# Tuning an antibody Fv against a YcgL domain protein

The target is a YcgL domain-containing protein from Oxalobacteraceae, and the sequence used here may be one domain of it.

Target sequence: MKVDVYKRPDSDGLFSYLVVPHQKPMPQEVTNTDWQLHEQDVNFERDGRRHFTLQSEDAYRQIGEKGYAISHLSERAGDGAA

Starting Fv: VH: QVQLQESGPGLVKPSETLSLTCTVSGGSSSISRYYWGWIRQPPGKGLEWIGSIIGSGYTNYNPSLKSRVTISVDTSKNQFSLKMNSMTAADTAVYYCARILFVDSLSTSEYNSLAFAYWGQGTLVTVSS VL: QSALTQPPSVSGAPGQRVAISCTGSSAGFADGIDVHWYQQLPRTAPKLLIYGNNKRPSGVPDRFSGSQSGTSASLVITGLQPEDEADYFCQSEDDSLNAEVFGTGTKVTVL

The site spans target strands carrying Lys7, Asp10, Leu14 and Tyr17, the loop around Arg49 to Thr53, and a second loop at His72. The starting Fv meets the first loop mainly with CDR-H3, while CDR-H1 reaches Asp10 and His72.

Antibody residues are always marked VH or VL, and unmarked residues belong to the target. Numbering is sequential along each chain. All structures and binding outcomes here are in silico predictions from a model's assessment of the interface, not measurements. Each candidate is compared with the parent sequence, meaning the best design so far.

## 1. VH Glu110→Gly

This CDR-H3 mutation leaves predicted binding about the same, so the parent sequence stays. The glutamate hydrogen-bonds to His51 and rests against Phe52. Glycine gives up both contacts but keeps the backbone hydrogen bond with Phe52, and VH Tyr111 gains a bond to Asp47. The glutamate side chain appears dispensable.

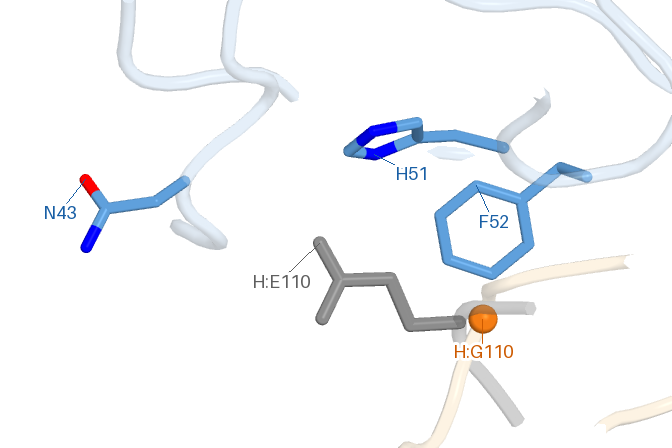
VH Glu110→Gly near His51 and Phe52, with the old side chain in gray, the new residue in orange and target residues in blue. Dashes in these pictures mark polar contacts in a single prediction; the discussion ignores those that don't recur across predictions.

## 2. VH Arg33→Ser, Asp104→Phe, Tyr111→Phe and Leu114→Phe

Together these mutations are predicted to impair binding, and they are dropped. In the parent sequence, VH Arg33 forms a salt bridge with Asp10, and VH Asp104 pairs with Lys7 and bonds to Tyr17. VH Tyr111 and VH Leu114 lie against the stretch from Arg49 to His51. The model cannot place the candidate reliably, so the removal of charged partners is only a plausible cause.

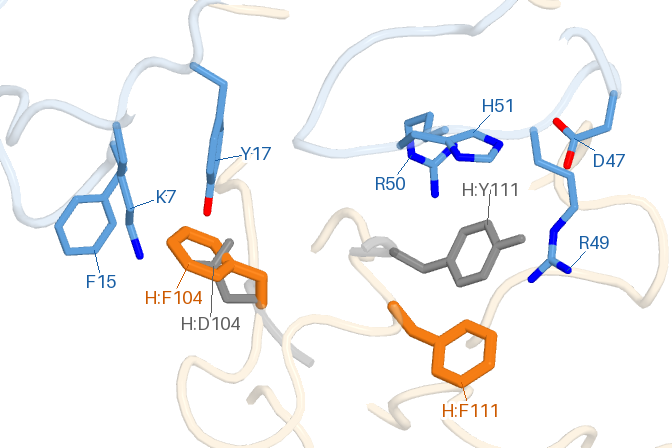
VH Asp104→Phe and VH Tyr111→Phe laid onto the earlier design's pose, near Lys7, Tyr17, Arg49 and His51.

## 3. VH Tyr34→Asn, Phe102→Trp and Glu110→Trp

By the model, this candidate is less likely to bind, and it is set aside. VH Tyr34 in CDR-H1 had bonded to Ser11 and covered Leu14, while VH Phe102 and VH Glu110 had met the stretch from His51 to Thr53. The tryptophans may crowd that loop, but no dependable structure emerges to show it.

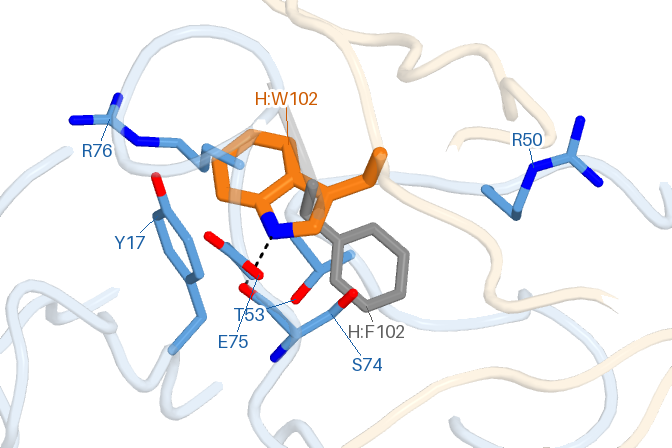
VH Phe102→Trp among Arg50, Thr53, Ser74 and Glu75.

## 4. VH Tyr34→Arg, Glu110→Gly and Asn112→Thr

This combination is predicted to improve binding and becomes the parent sequence. VH Arg34 loses the tyrosine's bond to Ser11, but keeps the Leu14 contact and adds a salt bridge with Glu75. Where the asparagine simply leaned on Phe52 and Thr53, VH Thr112 hydrogen-bonds to the backbones of Arg50 and Thr53 and still touches Thr53.

Elsewhere, VH Arg33 reaches Leu73, and VL Asp31 and VL Asp95 engage Arg49, while VH Ser56 releases Asp58 and Arg61. The glycine alone was neutral, so the gain probably involves the arginine or threonine, though their shares cannot be separated.

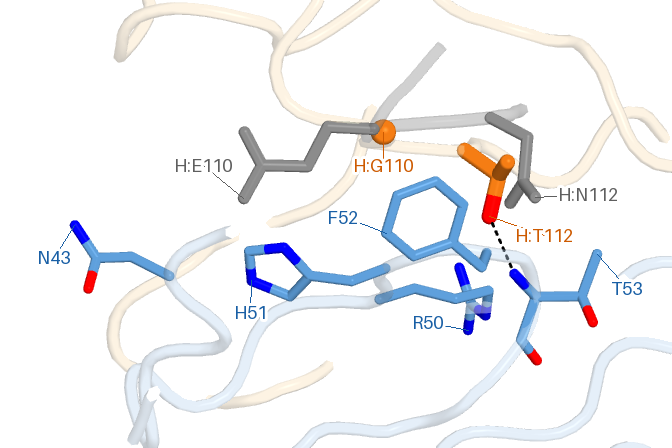
VH Asn112→Thr and VH Glu110→Gly beside Arg50, His51, Phe52 and Thr53.

## 5. VH Phe102→Met

With methionine here, the Fv is about as likely to bind, by the model, and phenylalanine is retained. The aromatic residue now sits against Arg50, Thr53 and Ser74, with backbone bonds to Glu75 and Ala77. Methionine keeps only the Thr53 contact, but the Fv shifts and VH Asp104 gains a bond to Tyr17, which may help compensate.

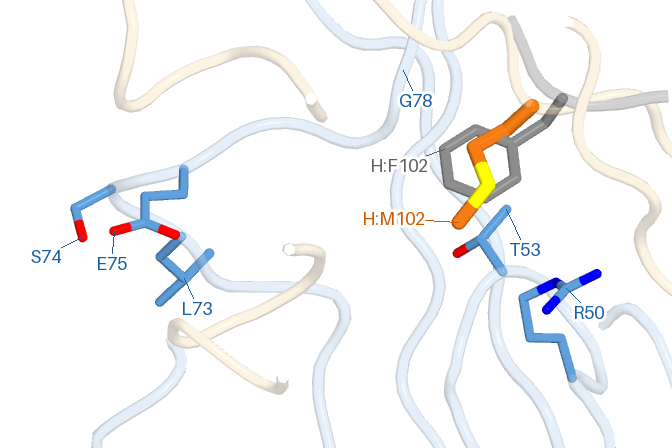
VH Phe102→Met near Arg50, Thr53, Ser74 and Glu75.

## 6. VH Ser56→Ile, VH Tyr111→Phe and VL Asn98→Tyr

These mutations are predicted to impair binding and are not kept. Beforehand, VH Ser56 has no stable contact, VH Tyr111 lies against Arg49 and His51, and VL Asn98 hydrogen-bonds to Gln55. Each replacement removes or moves a polar group. The candidate's placement is too uncertain to tell which change matters.

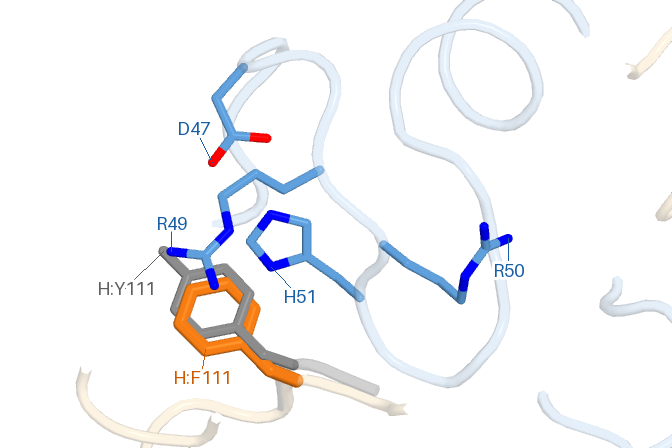
VH Tyr111→Phe beside Asp47, Arg49 and His51.

## 7. VH Tyr35→Trp, VH Phe102→Met and VL Asp31→Asn

The model finds this candidate less likely to bind, so the parent sequence stands. VH Tyr35 had touched Leu73 and bonded to its backbone, and VL Asp31 had used its own backbone to hold Arg49. The new contacts cannot be assigned with confidence. Since the methionine was tolerated alone, suspicion falls on the larger ring, the lost negative charge near Arg49, or the combination.

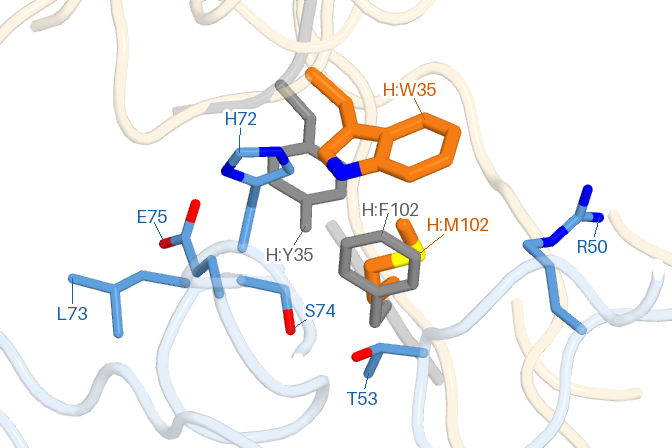
VH Phe102→Met and VH Tyr35→Trp near Thr53, His72, Leu73 and Ser74.

## 8. VH Tyr35→Arg

Arginine at this CDR-H1 position is predicted to improve binding and is carried forward. The tyrosine's packing and hydrogen bond with Leu73 disappear, and the arginine finds no lasting partner. VH Tyr58 also loses its contact with Asp58. The contacts do not explain this gain.

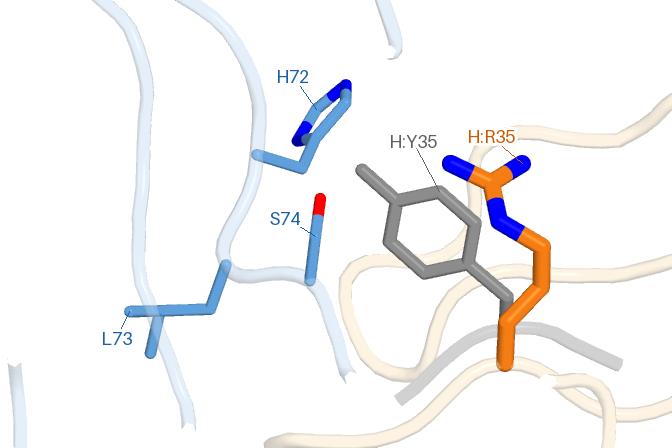
VH Tyr35→Arg beside His72, Leu73 and Ser74.

## 9. VH Ser28→Tyr, VH Ile54→Leu, VH Thr112→Val and VL Gly32→Pro

This candidate is far less likely to bind, by the model, and is discarded. In the parent sequence, VH Ser28 and VL Gly32 only graze Asp12 and Arg49, respectively, and VH Ile54 rests on His72. Valine matches the shape of VH Thr112 but lacks a hydroxyl to offer the Thr53 backbone, and proline may constrain CDR-L1. Both ideas remain conjecture without a reliable bound structure.

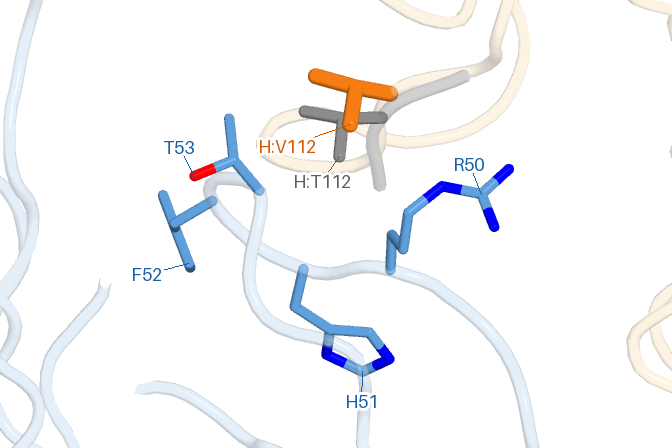
VH Thr112→Val alongside Arg50, His51, Phe52 and Thr53.

## 10. VH Asp104→Glu

Lengthening this CDR-H3 acid is predicted to improve binding, and the mutation joins the parent sequence. By now the aspartate pairs with Arg76. Glutamate instead forms a salt bridge with Lys7 and a hydrogen bond to Tyr17, the partners this position had at the start. Its extra methylene may let it reach them more comfortably. VH Ser109 and VH Thr112 also add backbone bonds to His51 and Arg50, respectively.

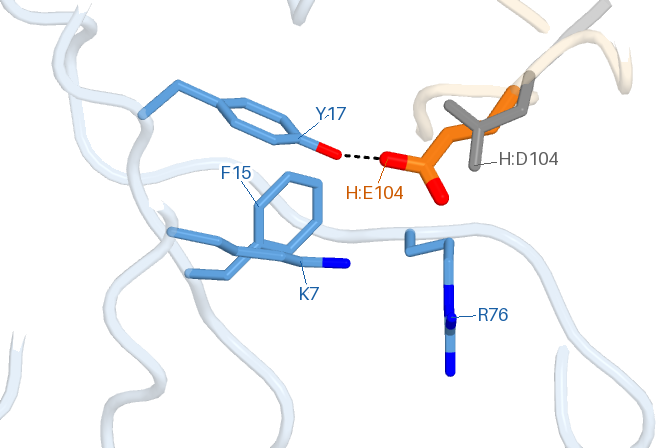
VH Asp104→Glu among Lys7, Tyr17 and Arg76.

## 11. VH Glu104→Arg, Gly110→Thr and Ala117→Tyr

These CDR-H3 mutations are predicted to impair binding severely, and none is retained. VH Arg104 leaves Lys7 and Tyr17 for His38 and Glu39, as might be expected when a positive charge replaces an acid beside lysine. VH Thr110 adds contacts with His51 and Phe52, while VH position 117 still has no steady partner.

The Fv shifts, and VH Arg33 loses its packing against Leu14 and Leu73. The new contacts apparently fail to make up for the disturbed arrangement.

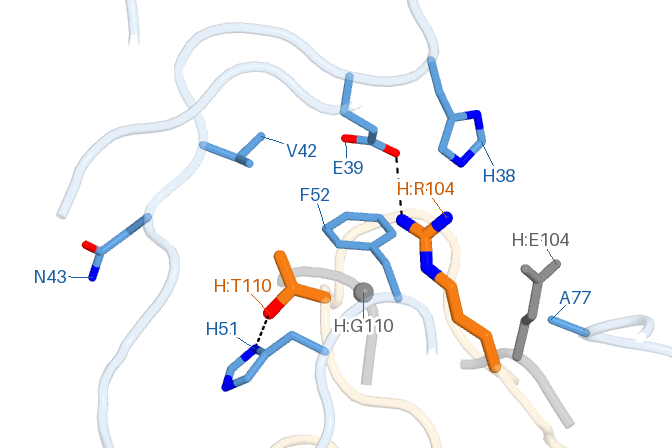
VH Glu104→Arg and VH Gly110→Thr near His38, Glu39, His51 and Phe52.

## 12. VH Gly110→Trp

Tryptophan makes the Fv less likely to bind, by the model, so glycine stays. The backbone bond with Phe52 survives, and the ring adds packing against Glu39 and Phe52. However, the salt bridges from VH Glu104 to Lys7 and from VL Glu100 to Arg50 are lost. Accommodating so large a ring seems to cost more elsewhere than it gains locally.

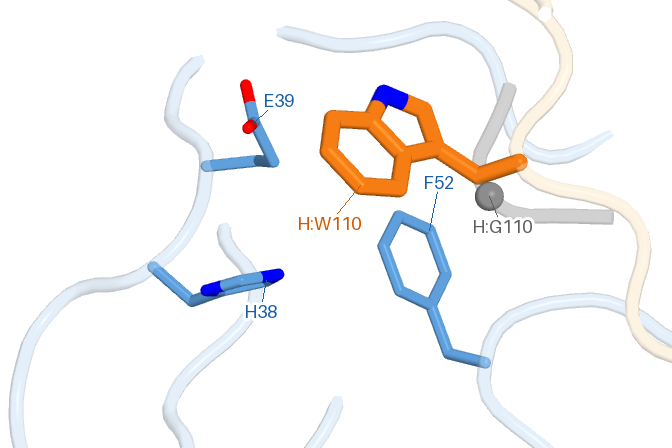
VH Gly110→Trp beside His38, Glu39 and Phe52.

## 13. VH Thr112→Glu

This single mutation is predicted to impair binding greatly and is rejected. Glutamate touches Phe52 and Thr53 and still bonds to the Thr53 backbone, but the threonine's backbone bonds to Arg50 are gone. So are the links from VH Glu104 to Lys7, VH Ser109 to His51 and VL Gly32 to Arg49. A long, charged side chain probably keeps CDR-H3 from seating closely against this loop.

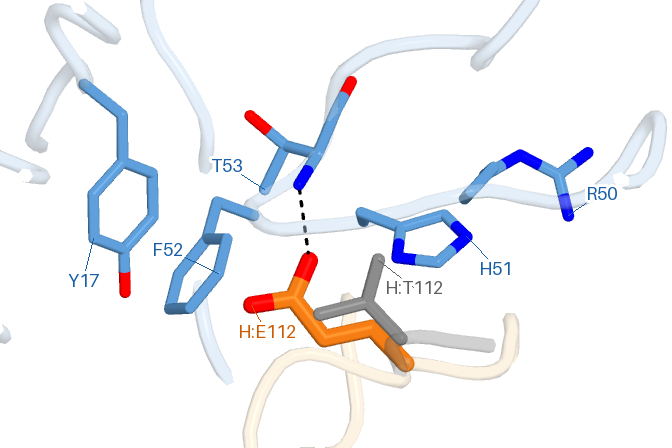
VH Thr112→Glu near Tyr17, Arg50, Phe52 and Thr53.

## 14. VH Arg33→Asn, VH Thr112→Ser and VL Ser58→Arg

By the model, binding is far less likely, and the parent sequence is unchanged. VH Asn33 keeps the arginine's Leu73 contact but loses the Asp10 salt bridge, the Ser11 bond and the packing against Leu14. VH Ser112 preserves threonine's hydrogen bonds but, lacking the methyl group, no longer packs against Thr53. VL Arg58, at a previously unengaged position, merely brushes Ala81 and Ala82. Either VH mutation could account for much of the decline.

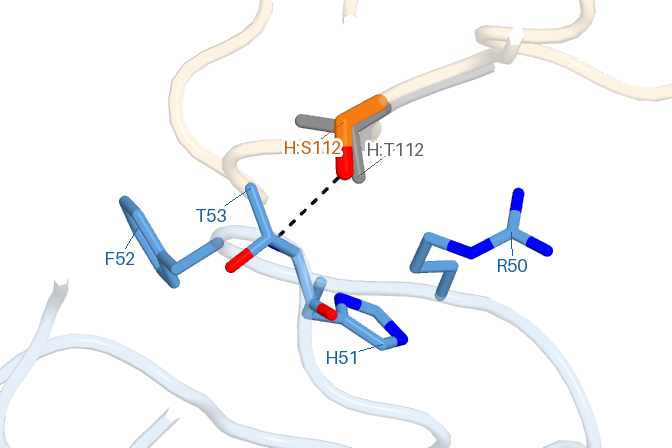
VH Thr112→Ser beside Arg50, His51, Phe52 and Thr53.

## 15. VH Ile31→Val, Arg35→Asn, Ile54→Glu and Asn60→Asp

This set is predicted to improve binding and is adopted. At positions that had no stable contact, VH Asn35 bonds to the Leu73 backbone and VH Asp60 forms a salt bridge with Arg50, while VH Val31 remains unengaged. VH Glu54 keeps isoleucine's contact with His72, although it brings a negative charge close to Asp58.

VH Ser32, VH Gly55 and VH Ser56 also close in on His72. Together these gains appear to outweigh the possible repulsion and the losses, which include the salt bridge from VH Glu104 to Lys7. No single mutation can take the credit.

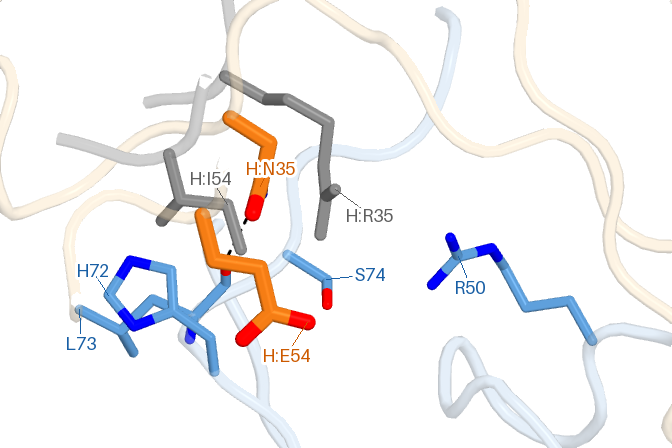
VH Ile54→Glu and VH Arg35→Asn near Arg50, His72 and Leu73.

## The resulting Fv

Candidate 15 is the best design overall. By the model, it is far more likely to bind than the starting Fv, and its interface is predicted with confidence. Its mutations all lie in VH: Ile31→Val, Tyr34→Arg, Tyr35→Asn, Ile54→Glu, Asn60→Asp, Asp104→Glu, Glu110→Gly and Asn112→Thr.

Final Fv: VH: QVQLQESGPGLVKPSETLSLTCTVSGGSSSVSRRNWGWIRQPPGKGLEWIGSIEGSGYTDYNPSLKSRVTISVDTSKNQFSLKMNSMTAADTAVYYCARILFVESLSTSGYTSLAFAYWGQGTLVTVSS VL: QSALTQPPSVSGAPGQRVAISCTGSSAGFADGIDVHWYQQLPRTAPKLLIYGNNKRPSGVPDRFSGSQSGTSASLVITGLQPEDEADYFCQSEDDSLNAEVFGTGTKVTVL

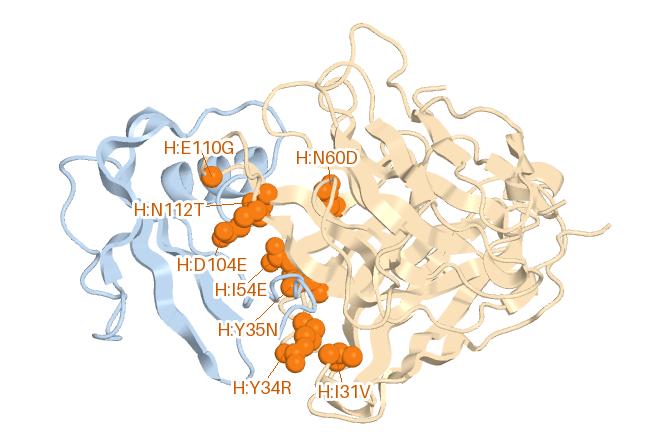
The whole final complex, with the target in pale blue, the Fv in pale orange and side chains that differ from the start as orange spheres.

## What this target wants from a binder

The predictions favor a CDR-H3 that pairs its backbone with the target loop from Arg50 to Thr53. Threonine suits VH 112, apparently because it offers both a hydroxyl and compact packing, and glycine suffices at VH 110. VH Tyr111 covers Arg49 and His51, while VH 102 accepts phenylalanine or methionine.

Around that core, the predictions favor complementary charges: arginines at VH 33 and 34 facing Asp10 and Glu75, and an acid at VH 60 facing Arg50. Support for these comes from combined mutations, whereas the preference for glutamate over aspartate at VH 104, near Tyr17 and Lys7, rests on a single change. Small polar residues and backbone groups in CDR-H1 and CDR-H2 hold His72 and Leu73, and VL surrounds Arg49.

The clearest things to avoid, by the model, are glutamate at VH 112 and tryptophan at VH 110. Combinations that remove VH Arg33, VH Thr112 or the acid at VH 104 also fare poorly. Added local contact is no guarantee of better predicted binding when it unsettles the rest of the interface.